# Mutating a nanobody against a JAB domain-containing protein

The target is a JAB domain-containing protein from a Planctomycetota bacterium.

Target sequence: MFSLYTPAIENLHRKRFTLRISQKDHDEMSVSAEAEHPEECCGLLFSGPENTEVVPMPNLQNQLHAENPETYKRDARTAYYMDARELERIRDEKQAGGMALAAIYHSHPEEKSYFSATDSEAAAPFGEPNLPGVAYLVYSVIDGKVADLKAFDWSGTEKRYTEVPLEIEDPGT

Starting nanobody, numbered sequentially along the chain: QVQLVESGGALVQPGGSLRLSCAASGFTVSIFILRWYRQAPGKEREWVAGMTPLPRRISYEDSVKGRFTISRDDARNTVYLQMNSLKPEDTAVYYCNVFNQDNYWGQGTQVTVSS

Co-folded model of the target and the binder:
């Protein structure tokens, strides 16, 4: 009798919640994703009590690839890298202003919005989130236009990142 | 060419100590995720300890907490695993791992804890 097993109980047990982002933030991240095509974009989404903020970040992958292509085999068409010191500096600055890092976003040029095994390993290298409370947003950009967006968050039950429902909220009025 | 070379594995009595080294060449350890794994005979490889570059986080598997310490020496481009209060169940081949979008593995060093 599956109709007696409510989805809400399973959602509370296996999924955290629907991730909600504003149309404004979605538009800003989409601009970055389309502007960087055919390379991956990346950046940060901060959330506070009364506002949110998108912070686009330079994708340093081409620099790493150029410096040592045998070690850094991918270029920015298939990978991204954010400067960890700059990320930490920005996070500290925003936290002092009452804003927490809510998500990291990046784009997949000419590919689907999936969270790869590589992405999962980078996000939870020891079997726990490296950045607790931070979700991942993945844009698919096809022919220079955003085609899809998916959200991924840590499942404490499954001990991995899983796709979560995503809603893009209209700006209100 | 990327290489990871572990050393320091030995036969030691229970309660003893060893320091494992993992010398890296072809990339810089300070900007990547660093891990130690071990594999006992007939078992799957298991994670033991790890360190992230930034924010710097260090974590251990429960059975080694308080006995093992991961560290790195950026000037020597080397990762260490200090192992104290060794037990027979710590007997394994120990592997250094560096993660940078890809996994890089050393060939391992044998640690044997036996009376």
């Amino acid at each position: 009798m599956f109709s007696l097993y409510t989805p809400a109980i399973e959602n509370l047990h296996r999924k955290r919640f629907t991730l909600r982002i504003s149309q404004k933030d979605h538009d800003e991240m989409s601009v970055s994703a389309e502007a960087e095509h055919p390379e991956e974009c990346c950046g940060l989404l901060f959330s506070g009590p009364e506002n949110t903020e998108v912070v686009p970040m330079p994708n340093l992958q081409n620099q790493l690839h150029a410096e040592n292509p045998e070690t850094y085999k991918r270029d920015a068409r298939t990978a991204y890298y954010m400067d960890a010191r700059e990320l930490e500096r920005i996070r500290d600055e925003k936290q002092a202003g009452g804003m927490a890092l809510a998500a990291i976003y990046h784009s997949h040029p000419e590919e689907k919005s999936y969270f790869s095994a590589t992405d999962s390993e980078a996000a939870a290298p020891f079997g726990e989130p490296n950045l607790p409370g931070v979700a991942y947003l993945v844009y698919s950009v096809i022919d220079g236009k955003v085609a899809d967006l998916k959200a991924f968050d840590w499942s404490g039950t499954e001990k991995r990142y899983t796709e979560v429902p995503l809603e893009i909220e209209d700006p209100g009025t | 060419q990327v290489q990871l070379v572990e050393s320091g594995g030995a036969l030691v009595q229970p309660g003893g100590s060893l320091r494992l080294s993992c010398a890296a060449s072809g990339f810089t350890v300070s900007i990547f995720i660093l891990r130690w794994y071990r594999q006992a005979p007939g078992k799957e490889r298991e994670w033991v300890a790890g360190m992230t570059p930034l924010p710097r986080r260090i974590s251990y598997e429960d059975s080694v907490k308080g006995r093992f310490t991961i560290s790195r020496d950026d000037a020597r481009n080397t990762v260490y695993l200090q192992m104290n209060s060794l037990k027979p169940e710590d007997t394994a081949v120990y592997y250094c791992n560096v993660f940078n979008q890809d996994n890089y593995w050393g060939q391992g060093t044998q640690v044997t804890v036996s009376s």

All structures and binding effects described here are computed predictions, not laboratory measurements.

## Candidate 1: Ile31 to Arg, Pro53 to Gln, Gln101 to Asn

These nanobody mutations are predicted to boost binding over the starting design. In CDR1, Ile31 only grazes target Tyr72, whereas the longer, positive Arg31 lies against target Leu64 and forms a salt bridge with Glu67. In CDR3, Asn101 preserves hydrogen bonds to target Gln61 and Tyr80, while its backbone switches partners from Thr118 to Arg74. Gln53 in CDR2 adds little contact. The salt bridge plausibly helps, though its effect is not isolated. This design becomes the incumbent, the best so far.

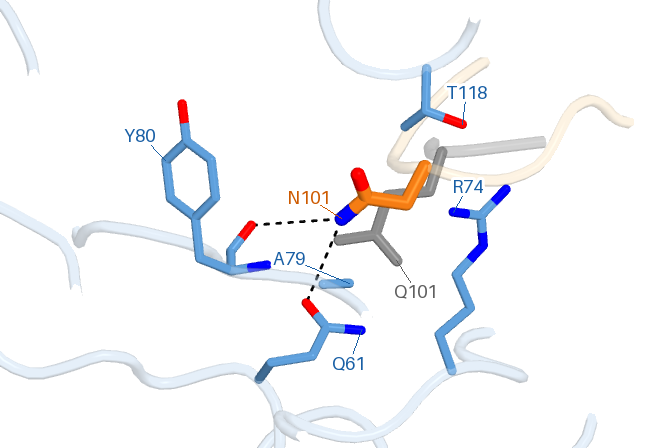
Gln101 to Asn, with the old side chain gray, the new one orange, and target Gln61, Arg74, Ala79, Tyr80 and Thr118 blue. Here and below, any dashes link polar atoms that lie close in one sampled model; a bond that most other predictions lack is treated as absent in the text.

## Candidate 2: Phe32 to Tyr, Arg35 to Glu, Ser59 to Val

The predicted effect is strongly negative. No reliable binding pose emerges, so any explanation rests on the incumbent, which stays. There, Arg35 in CDR1 pairs with target Glu121, bonds to the Pro125 backbone and rests on Phe126. Glutamate would probably repel Glu121. Valine also cannot make Ser59's hydrogen bond to target Glu128.

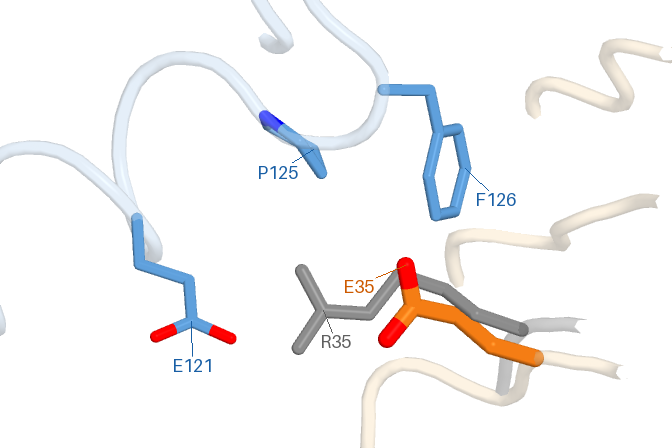
Arg35 to Glu, with target Glu121, Pro125 and Phe126.

## Candidate 3: Leu54 to Val, Ser59 to Thr, Phe99 to Leu, Tyr104 to Trp

A large predicted loss rules out this set, whose placement is uncertain. In the incumbent, Leu54 touches target Ala84 and Leu87, Phe99 covers target Glu121 and Ala122, and Tyr104 meets target Thr71 and Lys73. Each swap broadly preserves chemistry but alters shape, suggesting that fit matters somewhere among them.

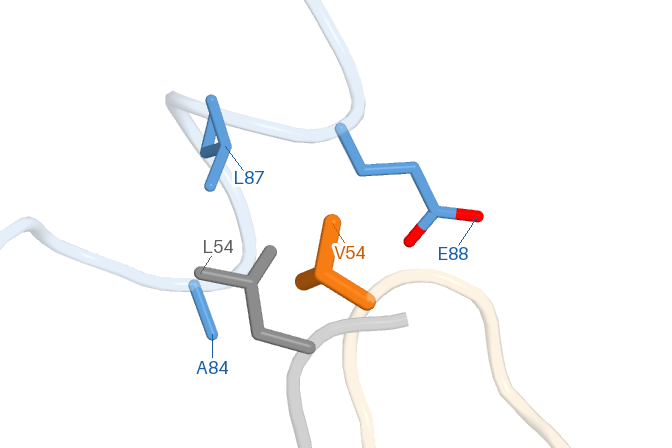
Leu54 to Val, with target Ala84, Leu87 and Glu88.

## Candidate 4: Phe32 to Leu, Arg35 to Tyr, Gly50 to Ile, Asp102 to Thr

This combination is expected to reduce affinity sharply and is dropped. Its pose is unresolved, but neutral replacements cannot sustain the salt bridges from Arg35 to target Glu121 and from Asp102 to target Arg74. Isoleucine also adds bulk where Gly50, in CDR2, just brushes target Phe126.

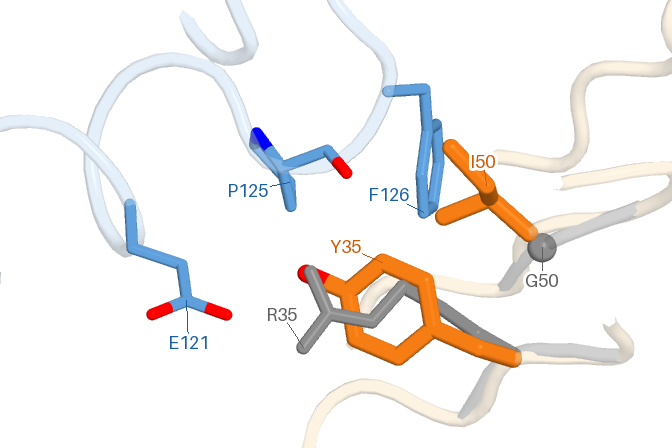
Arg35 to Tyr and Gly50 to Ile, overlaid on the incumbent's pose beside target Glu121, Pro125 and Phe126.

## Candidate 5: Arg31 to Pro, Gly50 to Leu, Phe99 to Tyr

The incumbent stays, as these mutations are predicted to diminish binding greatly. Without a dependable pose, the causes are conjecture. Proline gives up Arg31's salt bridge to target Glu67, leucine may crowd target Phe126, and tyrosine adds a hydroxyl to a ring lying against target Glu121 and Ala122.

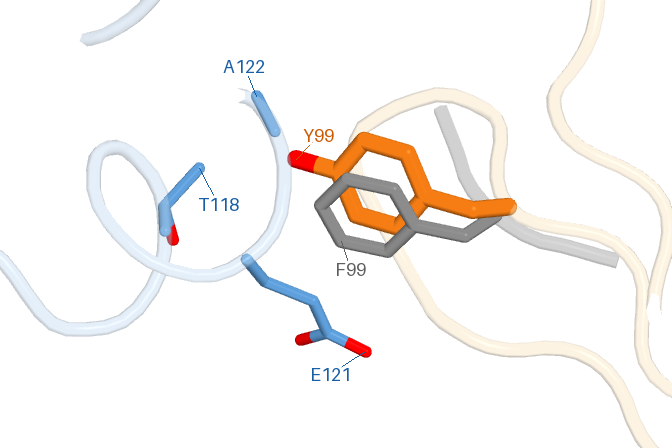
Phe99 to Tyr, overlaid on the incumbent's pose beside target Thr118, Glu121 and Ala122.

## Candidate 6: Gln53 to Glu, Asn100 to Gly

The predicted effect is negative, and neither mutation is kept. Glu53 gains a salt bridge to target Arg85, but Gly100 loses asparagine's packing against target Tyr81. Neighboring Asn101 also releases target Tyr80 and Thr118. Glycine may loosen CDR3 enough to outweigh the new charge pair.

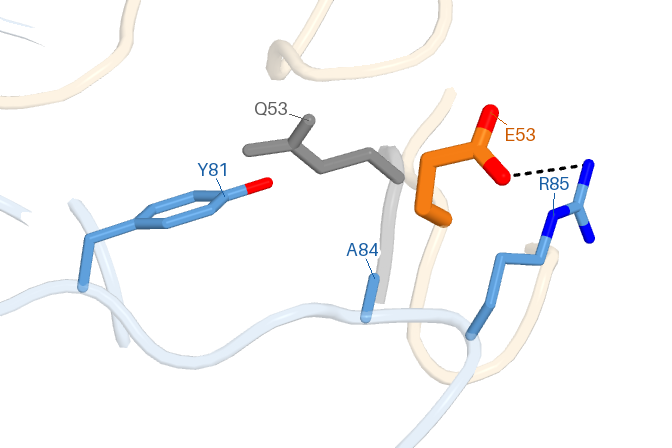
Gln53 to Glu, with target Tyr81, Ala84 and Arg85.

## Candidate 7: Phe27 to Gln, Ile33 to Leu, Phe99 to His, Asn103 to His

This set is discarded after a steep predicted loss, with no trustworthy pose. In the incumbent, Phe27 contacts target Thr71, Ile33 sits against target Pro125 and Phe126, and Phe99 and Asn103 both engage target Glu121. Replacing two phenylalanines with polar residues may weaken that packing.

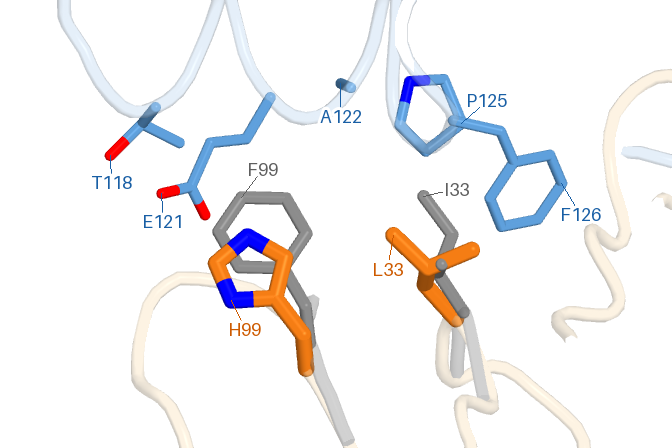
Ile33 to Leu and Phe99 to His, with target Glu121, Ala122, Pro125 and Phe126.

## Candidate 8: Arg31 to Thr, Phe99 to Met

The pair is expected to reduce affinity substantially, so the incumbent remains. Short, neutral Thr31 loses arginine's contacts with target Leu64 and Glu67. Met99 still reaches target Glu121 and Ala122 and adds Thr118, but Asn101 loses target Arg74, Tyr80 and Thr118. A replacement can keep its own contacts while others nearby disappear.

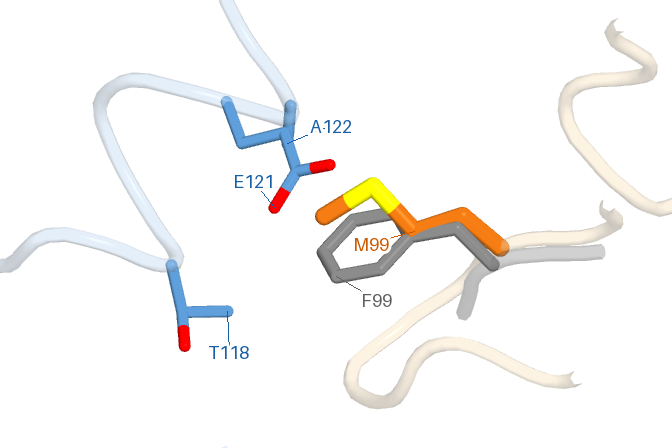
Phe99 to Met, with target Thr118, Glu121 and Ala122.

## Candidate 9: Ser30 to Arg, Leu34 to Lys

These CDR1 mutations bring a predicted gain and join the incumbent. Their own contacts do not explain it: Arg30 approaches the similarly charged target Arg85, where serine had no steady partner, and Lys34 loses leucine's faint contact with target Phe126. Elsewhere, Arg31 gains packing against target Tyr81, which may contribute.

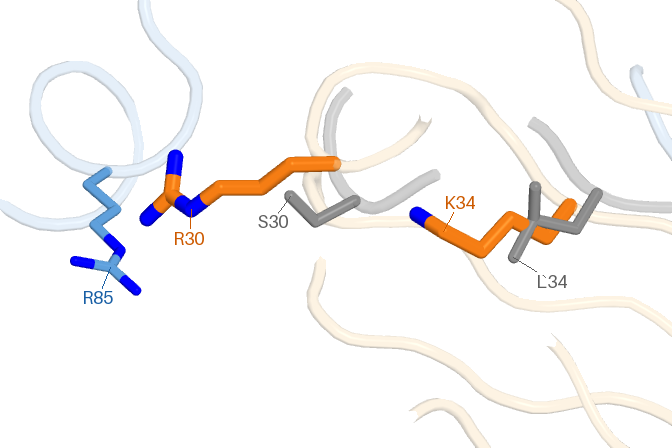
Ser30 to Arg and Leu34 to Lys, with target Arg85.

## Candidate 10: Thr28 to Asn, Pro55 to Gly, Arg57 to Leu, Asn100 to Ser

Together these are expected to enhance affinity, and all are carried forward. In CDR2, Leu57 gives up arginine's hydrogen bonds to target Pro129 and Asn130, but lies against Phe126 and Asn130, a plausible fit of nonpolar chain to aromatic ring. The other three positions lose contact. Meanwhile, Arg31's backbone bonds to target Tyr81 and Leu54 reaches target Glu88, so the benefit may come from the loops resettling.

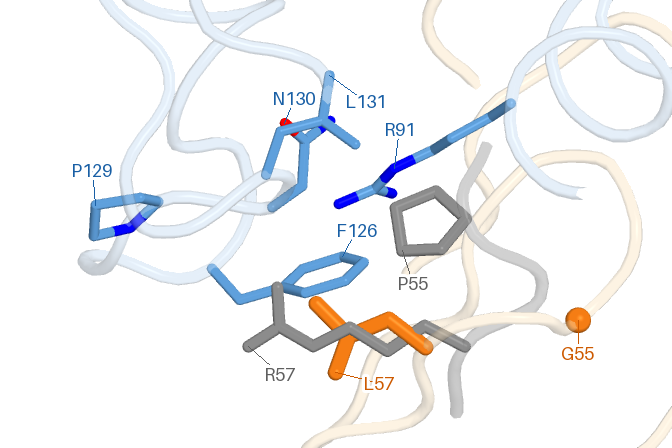
Arg57 to Leu and Pro55 to Gly, with target Phe126, Pro129, Asn130 and Leu131.

## Candidate 11: Phe32 to Leu, Gly50 to Asn

A large predicted loss leaves the incumbent in place. The pose is too uncertain to interpret. Leucine may poorly replace Phe32's flat ring against target Thr71 and Tyr72, or asparagine may not fit beside target Phe126.

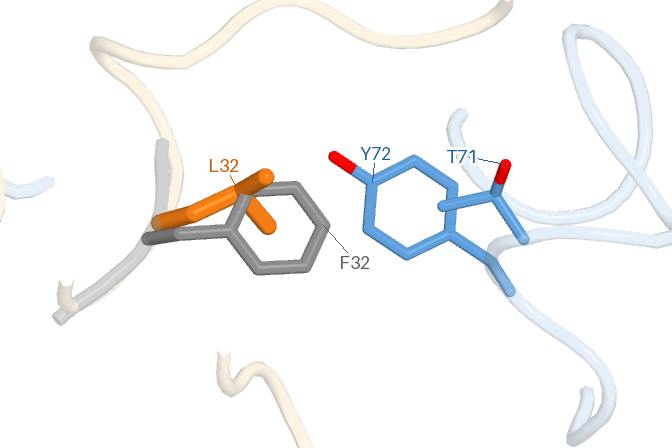
Phe32 to Leu, with target Thr71 and Tyr72.

## Candidate 12: Gly26 to Asp, Gly50 to Phe, Phe99 to Thr, Ser100 to Asn

This set is predicted to diminish binding severely and is dropped, without a credible pose. It again enlarges position 50 and removes Phe99's ring from target Glu121 and Ala122. Aspartate might also disturb Gly26's backbone hydrogen bond to target Asn68.

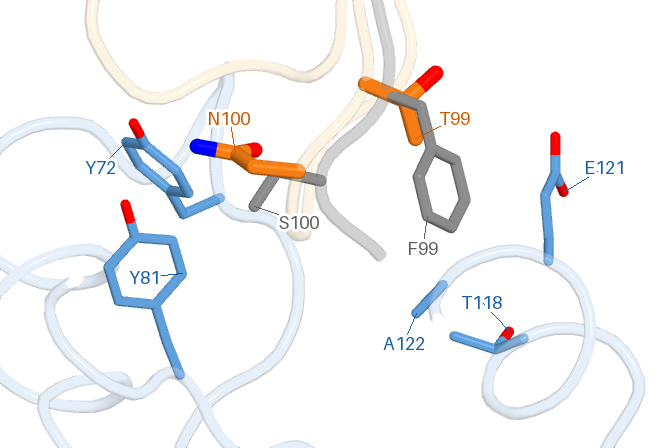
Phe99 to Thr and Ser100 to Asn, overlaid on the incumbent's pose beside target Tyr72, Tyr81, Glu121 and Ala122.

## Candidate 13: Arg35 to Asn, Gly50 to Lys, Arg56 to Lys, Leu57 to Tyr

Here the predicted effect is heavily negative, and the incumbent holds. No convincing pose appears. Lysine retains the charge that pairs Arg56 with target Asp92, so likelier causes are losing Arg35's salt bridge to target Glu121 or crowding Phe126 from nanobody positions 50 and 57.

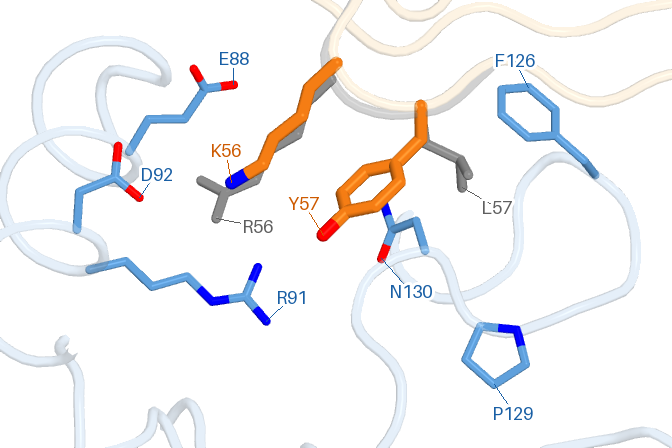
Leu57 to Tyr and Arg56 to Lys, overlaid on the incumbent's pose beside target Glu88, Asp92, Phe126 and Asn130.

## Candidate 14: Arg31 to Ile, Arg35 to Lys, Leu54 to Glu, Ser59 to Val

These mutations are expected to reduce affinity and are not kept. Lys35 preserves the salt bridge to target Glu121, Val59 still touches target Phe126, and Glu54 adds a salt bridge to target Arg85. However, Ile31 lacks arginine's bonds to target Glu67 and Tyr81, a plausible source of the decline.

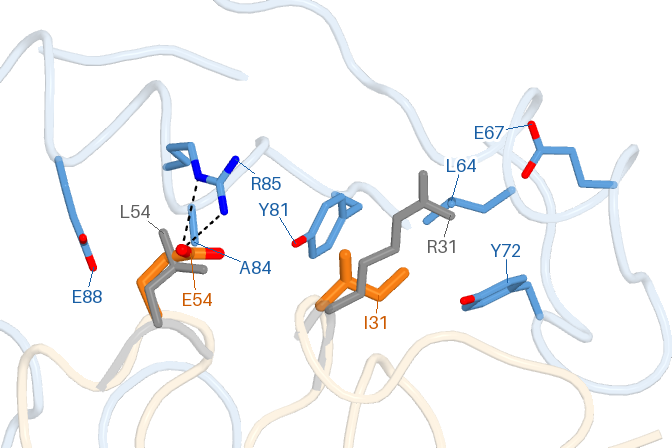
Arg31 to Ile and Leu54 to Glu, with target Leu64, Glu67, Tyr81 and Arg85.

## Candidate 15: Thr52 to Ser, Leu57 to Phe, Phe99 to Thr, Tyr104 to Gly

The result is a major predicted loss, so the incumbent stands. Although the pose is unreliable, CDR3 clearly loses two aromatic rings, probably sacrificing packing against target Glu121, Ala122, Thr71 and Lys73. Both CDR2 mutations also reshape side chains that contact target Phe126.

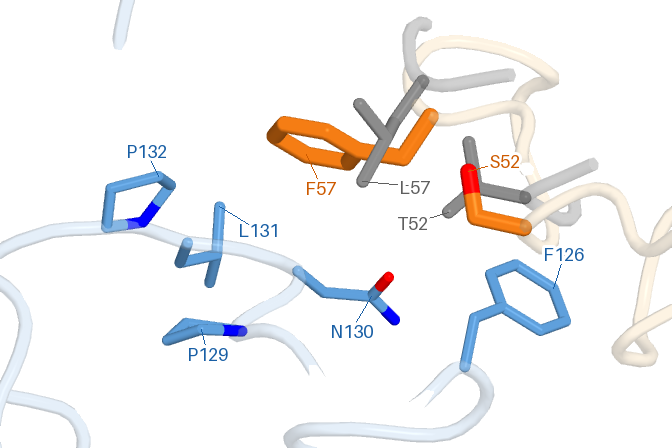
Leu57 to Phe and Thr52 to Ser, with target Phe126, Pro129 and Asn130.

## Candidate 16: Thr52 to Ile, Arg56 to Trp

This pair is predicted to diminish binding greatly and is set aside. Ile52 maintains contact with target Phe126. Trp56 rests against target Arg91 but forfeits arginine's salt bridge to Asp92 and contact with Glu88, suggesting that this acidic stretch of helix favors a positive partner. Nanobody Arg31 also loses its packing against target Tyr81.

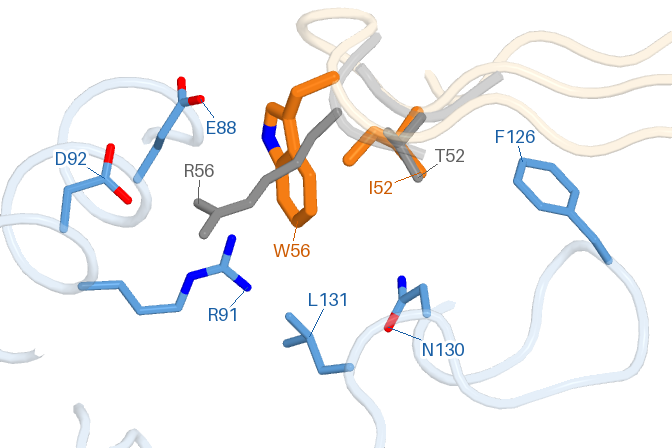
Arg56 to Trp and Thr52 to Ile, with target Glu88, Arg91, Asp92 and Phe126.

## The resulting design

Candidate 10 is the overall best, with a confidently modelled interface and a large predicted gain over the start. It combines the mutations of candidates 1, 9 and 10.

Final sequence: QVQLVESGGALVQPGGSLRLSCAASGFNVRRFIKRWYRQAPGKEREWVAGMTQLGRLISYEDSVKGRFTISRDDARNTVYLQMNSLKPEDTAVYYCNVFSNDNYWGQGTQVTVSS

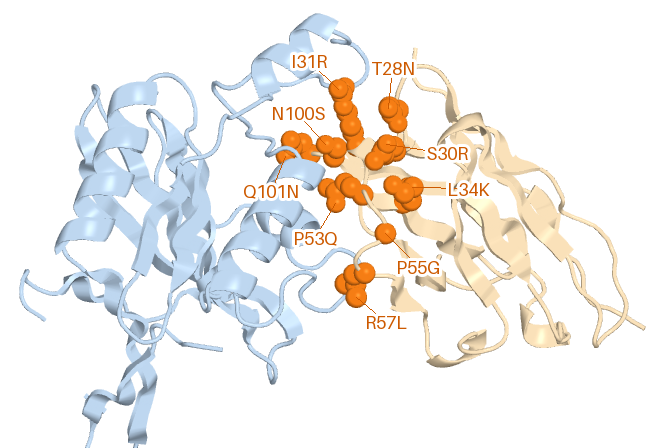
The final complex, with the target pale blue, the nanobody pale orange and side chains that differ from the start as orange spheres.

## What this target wants from a binder

The predictions favor positive side chains facing the target's helical acids: nanobody Arg31 with Glu67, Arg35 with Glu121, and Arg56 with Asp92. They also favor a largely nonpolar cradle for target Phe126, including nanobody Ile33, Trp47, Thr52 and Leu57.

Aromatic rings supply further modelled packing: nanobody Phe27, Phe32 and Tyr104 around target Thr71, and Phe99 against target Glu121 and Ala122. The nanobody's polar Asn101 and Asn103 hydrogen-bond to target Gln61 and Glu121, respectively.

Because mutations always come in groups, individual preferences remain inferences. Still, every candidate that enlarges Gly50, replaces Phe32 or Phe99, or removes the positive charge at 35 shows a large predicted loss. The predictions favor avoiding those changes, and preserving the contacts of Arg31 and Asn101 over gaining a salt bridge to target Arg85.